# Substitutions in a nanobody against a GNAT family acetyltransferase

The target is a GNAT family acetyltransferase from Blastopirellula.

Target sequence: MITRVASRRDHPACAKIFYAARKATFHWMPPAKIRFDDFEQATADEPIWVAERQRQIVGFVSWWPPENFIHNLFVAPGQQRSGVGEKLLTACLAQIGRPARLKCNIANEAALAFYEKLGWRRDSQSTSPEGLYWLMMLDAEK

Starting nanobody, numbered sequentially along the chain: DVQLVESGGGLVQPGGSLRLSCAASESISGILIMAWYRQGPGEQRELVAVILSDGSAYYADSVKGRFTISRDNAKNMVYLLMSNLRPEDTAVYYCNRFNGGPWGQGTQVTVSS

Backbone model:
Amino acid sequence: MITRVASRRDHPACAKIFYAARKATFHWMPPAKIRFDDFEQATADEPIWVAERQRQIVGFVSWWPPENFIHNLFVAPGQQRSGVGEKLLTACLAQIGRPARLKCNIANEAALAFYEKLGWRRDSQSTSPEGLYWLMMLDAEK
Amino acid sequence: DVQLVESGGGLVQPGGSLRLSCAASESISGILIMAWYRQGPGEQRELVAVILSDGSAYYADSVKGRFTISRDNAKNMVYLLMSNLRPEDTAVYYCNRFNGGPWGQGTQVTVSS
Repeated sequence: MITRVASRRDHPACAKIFYAARKATFHWMPPAKIRFDDFEQATADEPIWVAERQRQIVGFVSWWPPENFIHNLFVAPGQQRSGVGEKLLTACLAQIGRPARLKCNIANEAALAFYEKLGWRRDSQSTSPEGLYWLMMLDAEK
Repeated sequence: DVQLVESGGGLVQPGGSLRLSCAASESISGILIMAWYRQGPGEQRELVAVILSDGSAYYADSVKGRFTISRDNAKNMVYLLMSNLRPEDTAVYYCNRFNGGPWGQGTQVTVSS
């Protein structure tokens, strides 16, 4: 498996993953509010890294530079629990450094556990149109 | 350590333009993310723009549509073209790799009202 910066040719595969993974795991959202074209708006003007396995895109991460914020991290449903998410996050963090931020819906217990196992801490709660979330922090190295 | 020397600052009227330059002591072709930052009087240093090695660029909201970051890997240069300048753009401007250090001396930009 390799990780690399996405090109525009990767966007259709990332859009498929964004839709499929959210449909499969975002139970707190009404299914009708999860739309295929959400990807373009959610990742507009953001660098994207992809994970590629056997010439197939299996996951992506998007980064918002101004607050060193990871906006999206998604793995294809058939590739979950295979280490893709951790490798993507690690590759992204190697480039963007610490401290880093992300948000995770409070209903997403699996993702919260995943981030906490990787050293992310819950900092504060806030709300978004998608519901209540934790702001998660990965602190500067000492 | 990559040394970075910023230049091209100066005094300019509101609505004016400047091009800042950043000369690197080593090749930047292997540095994925280069950035411009600025620090206004009494303020914390803030990110202005980033540019990736493939030329993709991203901007802070306060400068989006007015500033253009670019890089020339062959010349080890990073640029910031600033247009439609405003008094609030007055700051010392710094170039660095994203989340890098140490900082250079920067270049002063002053937009007189």

Every structure and binding effect described here is computed, and none has been measured.

## Step 1: N99Y

The binder's N99, in CDR3, hydrogen-bonds to the backbone of target I96. What does N99Y do to the binder's affinity for the target?

Prediction: It lowers it sharply, and the starting design stays. The variant finds no reliable placement on the target. A short amide can approach a backbone closely, whereas tyrosine's ring probably needs more room and holds its polar group too far out.

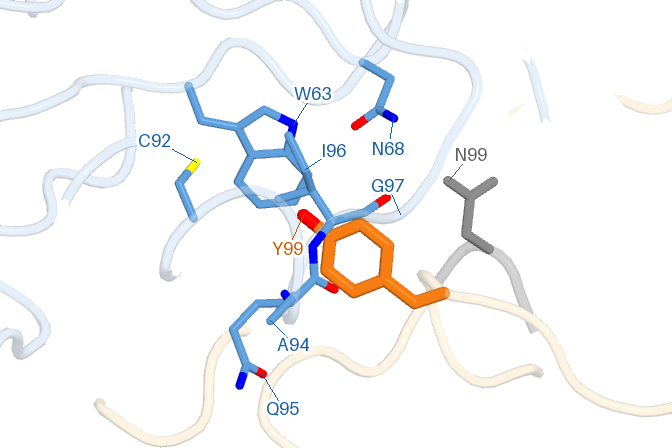
N99Y near target W63, N68, Q95 and I96, with the old side chain in gray, the new one in orange and target residues in blue. Here and below, any dashes link polar atoms that lie close in one sampled model; only those that persist from model to model count as bonds in the text.

## Step 2: L32Y + L52F + Y58S

In the binder's CDR1, L32 rests against target W49 and Q95. In CDR2, L52 touches target V5 and P47, and Y58 lies on P47 and P65. Would this triple variant outcompete the starting design for the target?

Prediction: No, it would plausibly lose by a wide margin. No dependable binding arrangement emerges. Two leucines grow into rings while the ring against the prolines disappears, so crowding and lost packing are both possible causes.

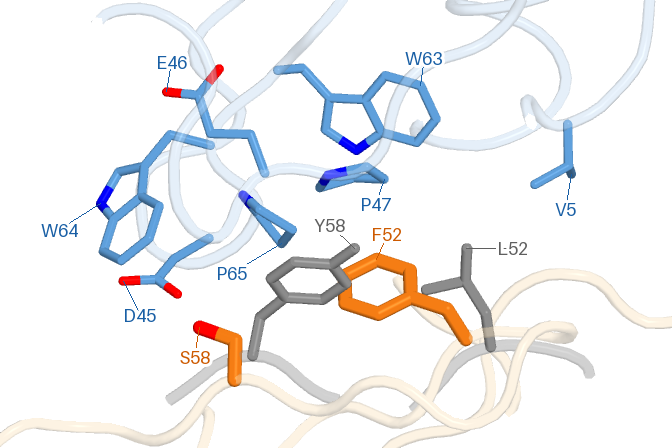
Y58S and L52F near target V5, P47, W64 and P65.

## Step 3: L32S

Here the binder's L32, which contacts target W49 and Q95, alone becomes a small polar residue. How does L32S change binding to the target?

Prediction: It boosts binding, and this variant becomes the best design so far. S32 keeps the contact with Q95 and leaves W49, which the binder's L52 now reaches. Removing bulk from CDR1 may let CDR2 settle more closely onto the target.

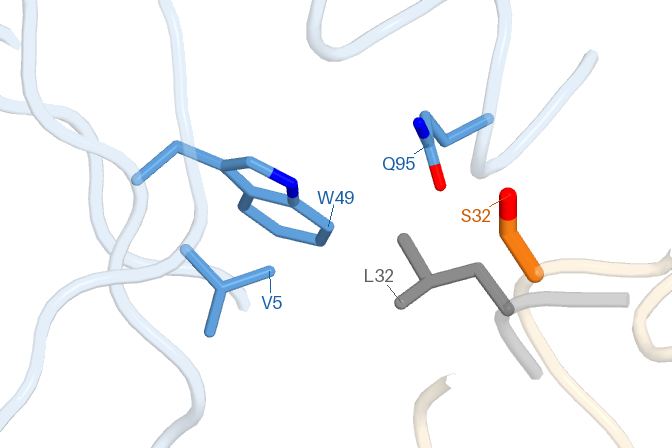
L32S with target V5, W49 and Q95.

## Step 4: Y58R

With S32 in place, the binder's Y58 lies against target P47, W64, P65 and P66 and hydrogen-bonds to W64. Does Y58R strengthen binding to the target?

Prediction: No, binding gets much weaker, and the variant has no convincing docked position. Aromatic faces stack well on proline rings, and a flexible, charged arginine is probably a poor replacement on this patch.

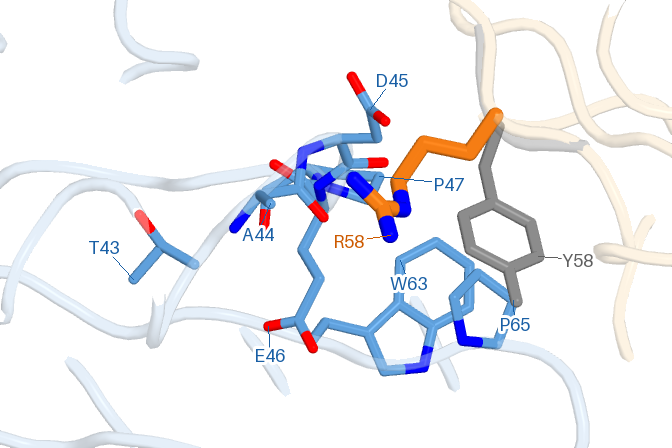
Y58R beside target D45, E46, P47 and P65.

## Step 5: S32D

The binder's S32 touches only Q95 on the target. Does the binder bind the target better with the negative charge of S32D?

Prediction: No, about the same, so serine stays. D32 makes no lasting contact with the target. Since losing the touch on Q95 costs nothing evident, that contact probably contributes little.

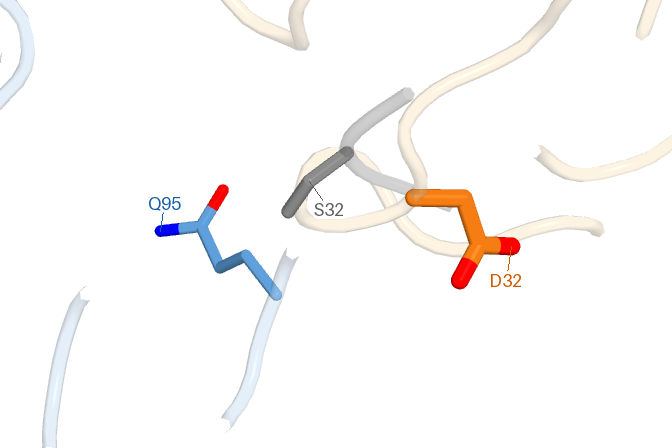
S32D with target Q95.

## Step 6: I33Q + Y58L + F98Y

The binder's I33, in CDR1, contacts target W49, W63 and Q95. Its Y58 covers target P47 and W64 through P66, with a hydrogen bond to W64, while F98 in CDR3 meets W63, P65 and N68. If this variant were made, would it lose grip on the target?

Prediction: Yes, its grip would loosen greatly. The model cannot place it with confidence. Two hydrophobic side chains become more polar and another loses its ring, and this step cannot separate their effects.

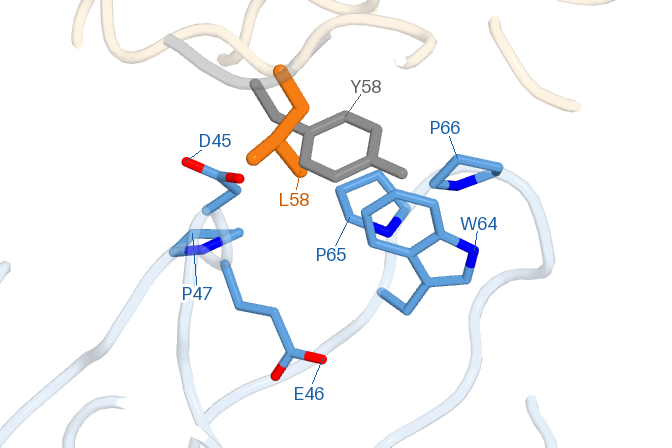
Y58L among target P47, W64, P65 and P66.

## Step 7: D54H + S56A + Y58W

All three positions are in the binder's CDR2. D54 rests on target V5, S56 only grazes it, and Y58 sits on P47, W64, P65 and P66, hydrogen-bonding to W64. What do these substitutions do to affinity for the target?

Prediction: They raise it, and all three join S32 in the best design so far. H54 and A56 merely brush V5. W58 covers the three prolines without the bond to W64, and the binder's I33 gains a contact with target I96. A broader ring may suit the prolines, although this step alone cannot credit any one substitution.

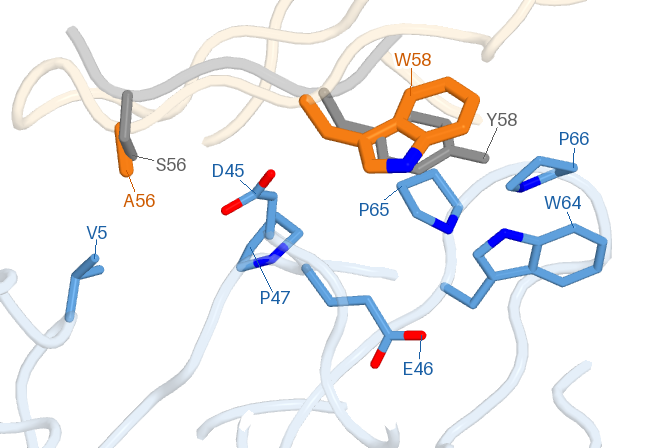
Y58W and S56A near target V5, P47, P65 and P66.

## Step 8: I33S + L52P + F98L

The binder's I33 now touches target W63, Q95 and I96. Its L52 contacts V5, P47 and W49, and its F98 contacts W63, P65 and N68. Would this variant outcompete the best design so far?

Prediction: No, it would plausibly fall far behind. The binder docks differently: S33 hydrogen-bonds to target D45, L98 lies against D45, E46 and P47, and P52 has no stable contact. Trimming three hydrophobic side chains together probably removes too much of what holds the original arrangement.

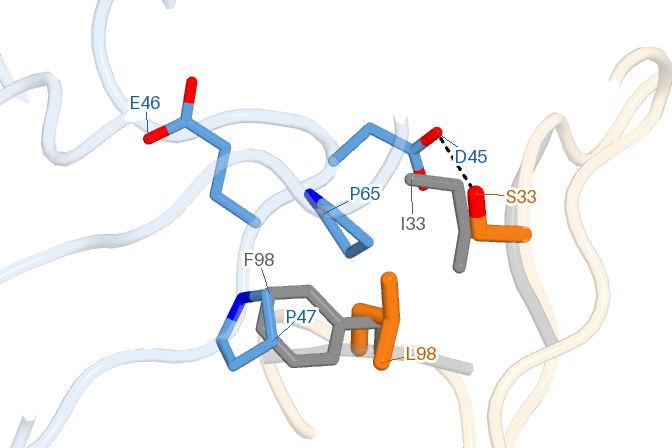
F98L and I33S with target D45, E46, P47 and P65.

## Step 9: W58L

The binder's W58 spreads over target P47, P65 and P66. Leucine is also hydrophobic, but smaller and branched. How does W58L change binding?

Prediction: It erodes binding severely, leaving no well-defined complex. Hydrophobicity alone seems insufficient here, probably because leucine lacks a flat face to lay across the prolines.

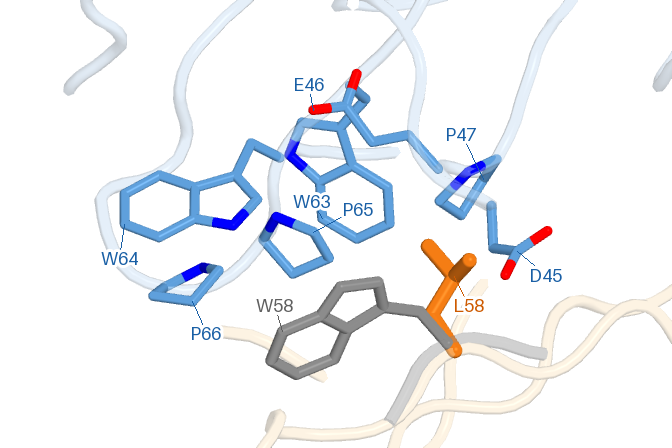
W58L near target P47, W64, P65 and P66.

## Step 10: I33L

The binder's I33 sits against target W63, Q95 and I96. Does I33L, which only moves a branch of the side chain, strengthen binding?

Prediction: No, binding gets weaker, and isoleucine stays. L33 touches the same three residues, but the binder's framework-adjacent V50, in CDR2, loses contact with target P65. The altered shape may nudge the binder enough to disturb packing elsewhere.

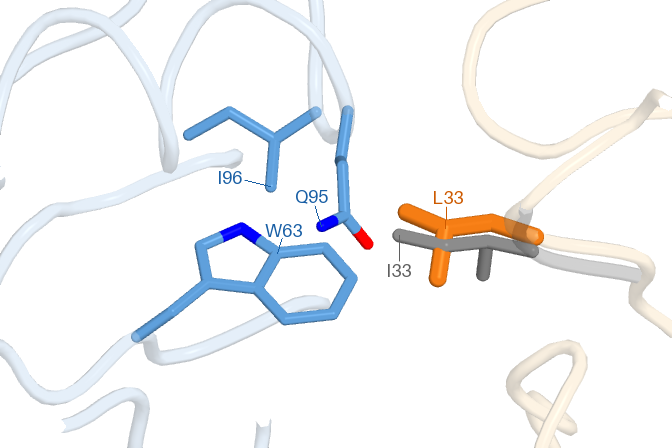
I33L with target W63, Q95 and I96.

## Step 11: W58Y

This substitution returns the binder's W58, on target P47, P65 and P66, to tyrosine while keeping H54 and A56. Does the binder bind the target better with W58Y?

Prediction: No, worse, so tryptophan stays. Y58 touches all three prolines and regains its contact and hydrogen bond with target W64, and the binder's framework residue L47 picks up P66. The added contacts do not explain the loss, but tryptophan's larger face may simply fit better. This comparison suggests that Y58W contributes to the predicted gain in step 7.

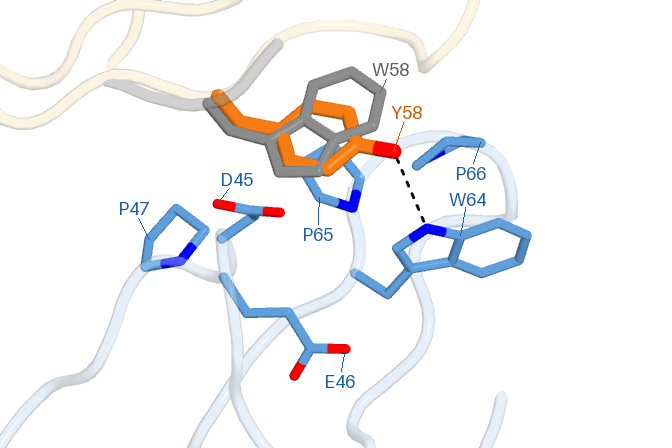
W58Y with target P47, W64, P65 and P66.

## Step 12: A56D + F98H + N99L

The binder's A56 skims target V5, and its F98 contacts W63, P65 and N68. Its N99 hydrogen-bonds to the backbone of target I96 and R98. Would this variant lose grip on the target?

Prediction: Yes, its grip would loosen a great deal. D56 just reaches target V5 and A6. H98 touches W63, N68 and I96 and hydrogen-bonds to N68 and the I96 backbone, but leaves P65. L99 rests on target G97 and R98 with no side-chain hydrogen bonds to offer. The new polar contacts apparently fail to repay what is lost, though the blame cannot be divided.

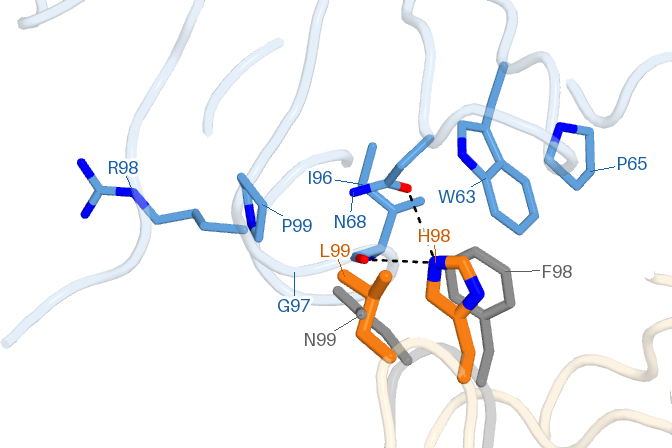
F98H and N99L near target W63, N68, I96, G97 and R98.

## Step 13: S32A

The binder's S32 rests against target Q95, and alanine removes only its hydroxyl. What does S32A do to affinity?

Prediction: Nothing meaningful; affinity holds steady and serine is kept. A32 still touches Q95, although the binder's N99 loses its bond to the backbone of target R98. With serine, aspartate and alanine all faring alike, the benefit in step 3 probably comes from shedding leucine's bulk.

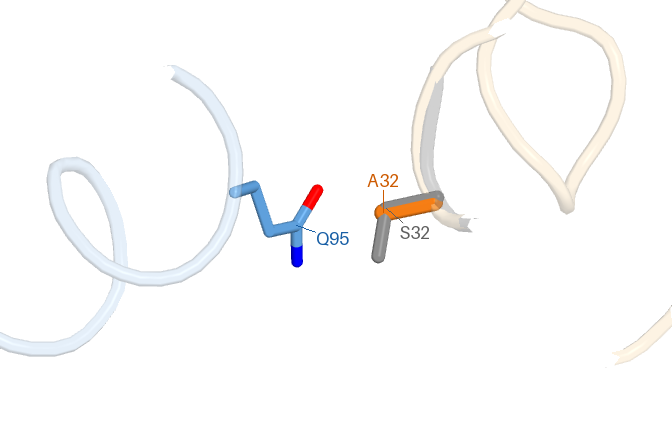
S32A beside target Q95.

## Step 14: S32R + L52Y + F98W

Three binder side chains grow: S32 on target Q95, L52 on V5, P47 and W49, and F98 on W63, P65 and N68. Would this variant outcompete the best design so far?

Prediction: No, it would plausibly lose badly. No credible bound position is found. The combined bulk may keep the surfaces from meeting, but any of the three could be responsible.

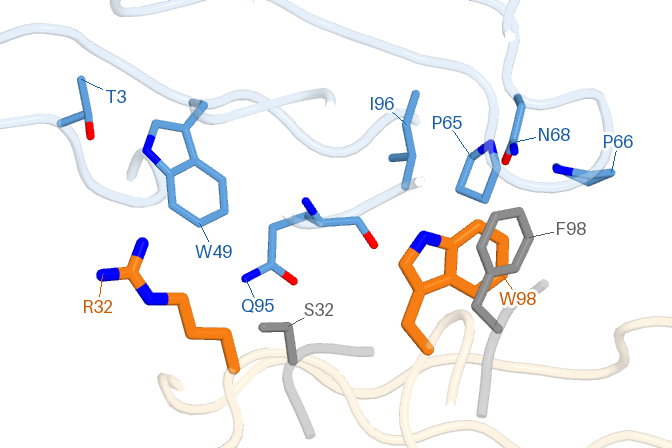
F98W and S32R near target W49, P65, N68 and Q95.

## Step 15: F98I

The binder's F98 sets its ring against target W63, P65 and N68. How does F98I, a swap to a branched aliphatic side chain, change binding?

Prediction: It erodes binding heavily, and the variant fails to settle on the target. Isoleucine probably lacks the reach and flat surface needed to meet both the tryptophan and the proline.

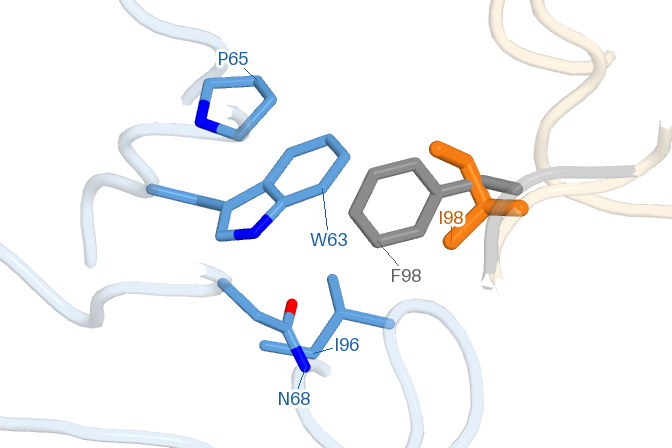
F98I among target W63, P65, N68 and I96.

## Step 16: F98Y

This time the binder's F98 keeps the ring that meets target W63, P65 and N68, and gains a hydroxyl. Does F98Y strengthen binding?

Prediction: No, binding gets weaker, though less drastically than with isoleucine. Y98 keeps those contacts, adds I96, and hydrogen-bonds to W63, N68 and the backbone of P65 and N68. Meanwhile, the binder's L52 comes off target V5 and P47. Accommodating the hydroxyl may shift the binder at the expense of CDR2 packing, so phenylalanine stays.

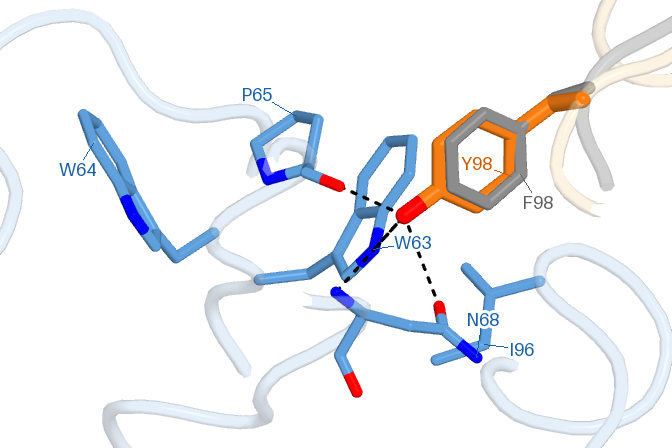
F98Y with target W63, P65, N68 and I96.

## Step 17: W58M

The binder's W58 covers target P47, P65 and P66. Methionine offers a long, flexible, nonpolar chain instead. Does the binder bind the target better with W58M?

Prediction: No, far worse, with no trustworthy docking. Methionine fares like leucine and arginine, which supports the inference that these prolines call for a rigid aromatic face.

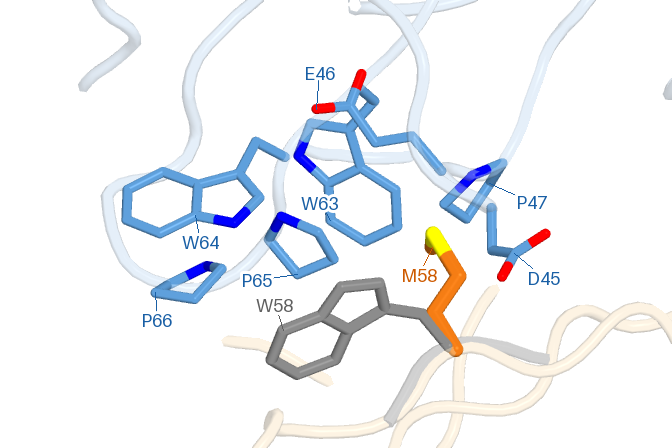
W58M near target P47, W64, P65 and P66.

## Step 18: N99W

The binder's N99 hydrogen-bonds to the backbone of target I96 and R98. If the N99W variant were made, would it lose grip on the target?

Prediction: Yes, its grip would loosen dramatically, and no clear binding position remains. As with tyrosine, a large ring probably crowds the target's backbone and cannot reproduce the amide's bonds.

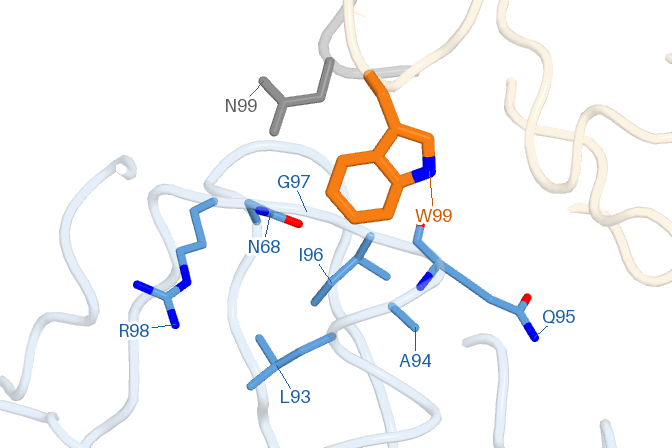
N99W near target Q95, I96, G97 and R98.

## What this target wants from a binder

The best design overall comes from step 7 and carries L32S + D54H + S56A + Y58W. It is predicted to bind far better than the starting design, with moderate confidence in the modelled interface.

Final sequence: DVQLVESGGGLVQPGGSLRLSCAASESISGISIMAWYRQGPGEQRELVAVILSHGAAWYADSVKGRFTISRDNAKNMVYLLMSNLRPEDTAVYYCNRFNGGPWGQGTQVTVSS

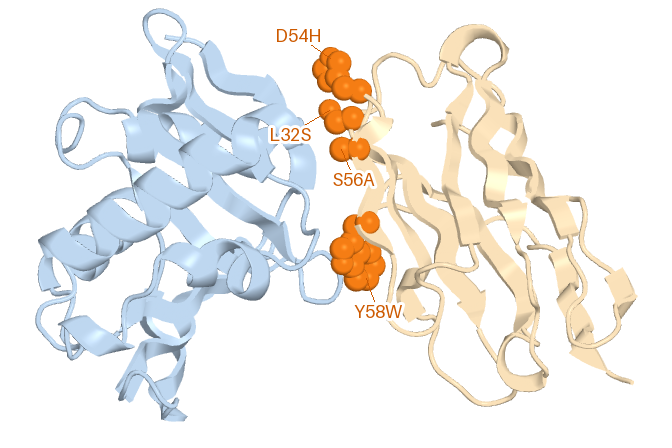
The final complex, with the target in pale blue, the binder in pale orange and the side chains that differ from the start as orange spheres.

The predictions favor two aromatic anchors on the binder. Position 58 does best with tryptophan across target P47, P65 and P66, with tyrosine second. Position 98 does best with phenylalanine against target W63, P65 and N68.

Around these, they favor isoleucine at binder position 33, against target W63, Q95 and I96, and asparagine at 99, bonding to the backbone of target I96 and R98. Position 32 prefers a small side chain, whether serine, alanine or aspartate. The binder's L52 adds packing on target V5, P47 and W49, and its L47 and V50 meet P65, but none of these is tested alone. H54 and A56 have no demonstrated benefit of their own.

The predictions argue against removing either aromatic anchor, placing a large ring at 99 or returning leucine to 32. They also caution against trading close packing for hydrogen bonds, since tyrosine adds such bonds at both 58 and 98 yet is predicted to bind less well than the residue it replaces in the final design.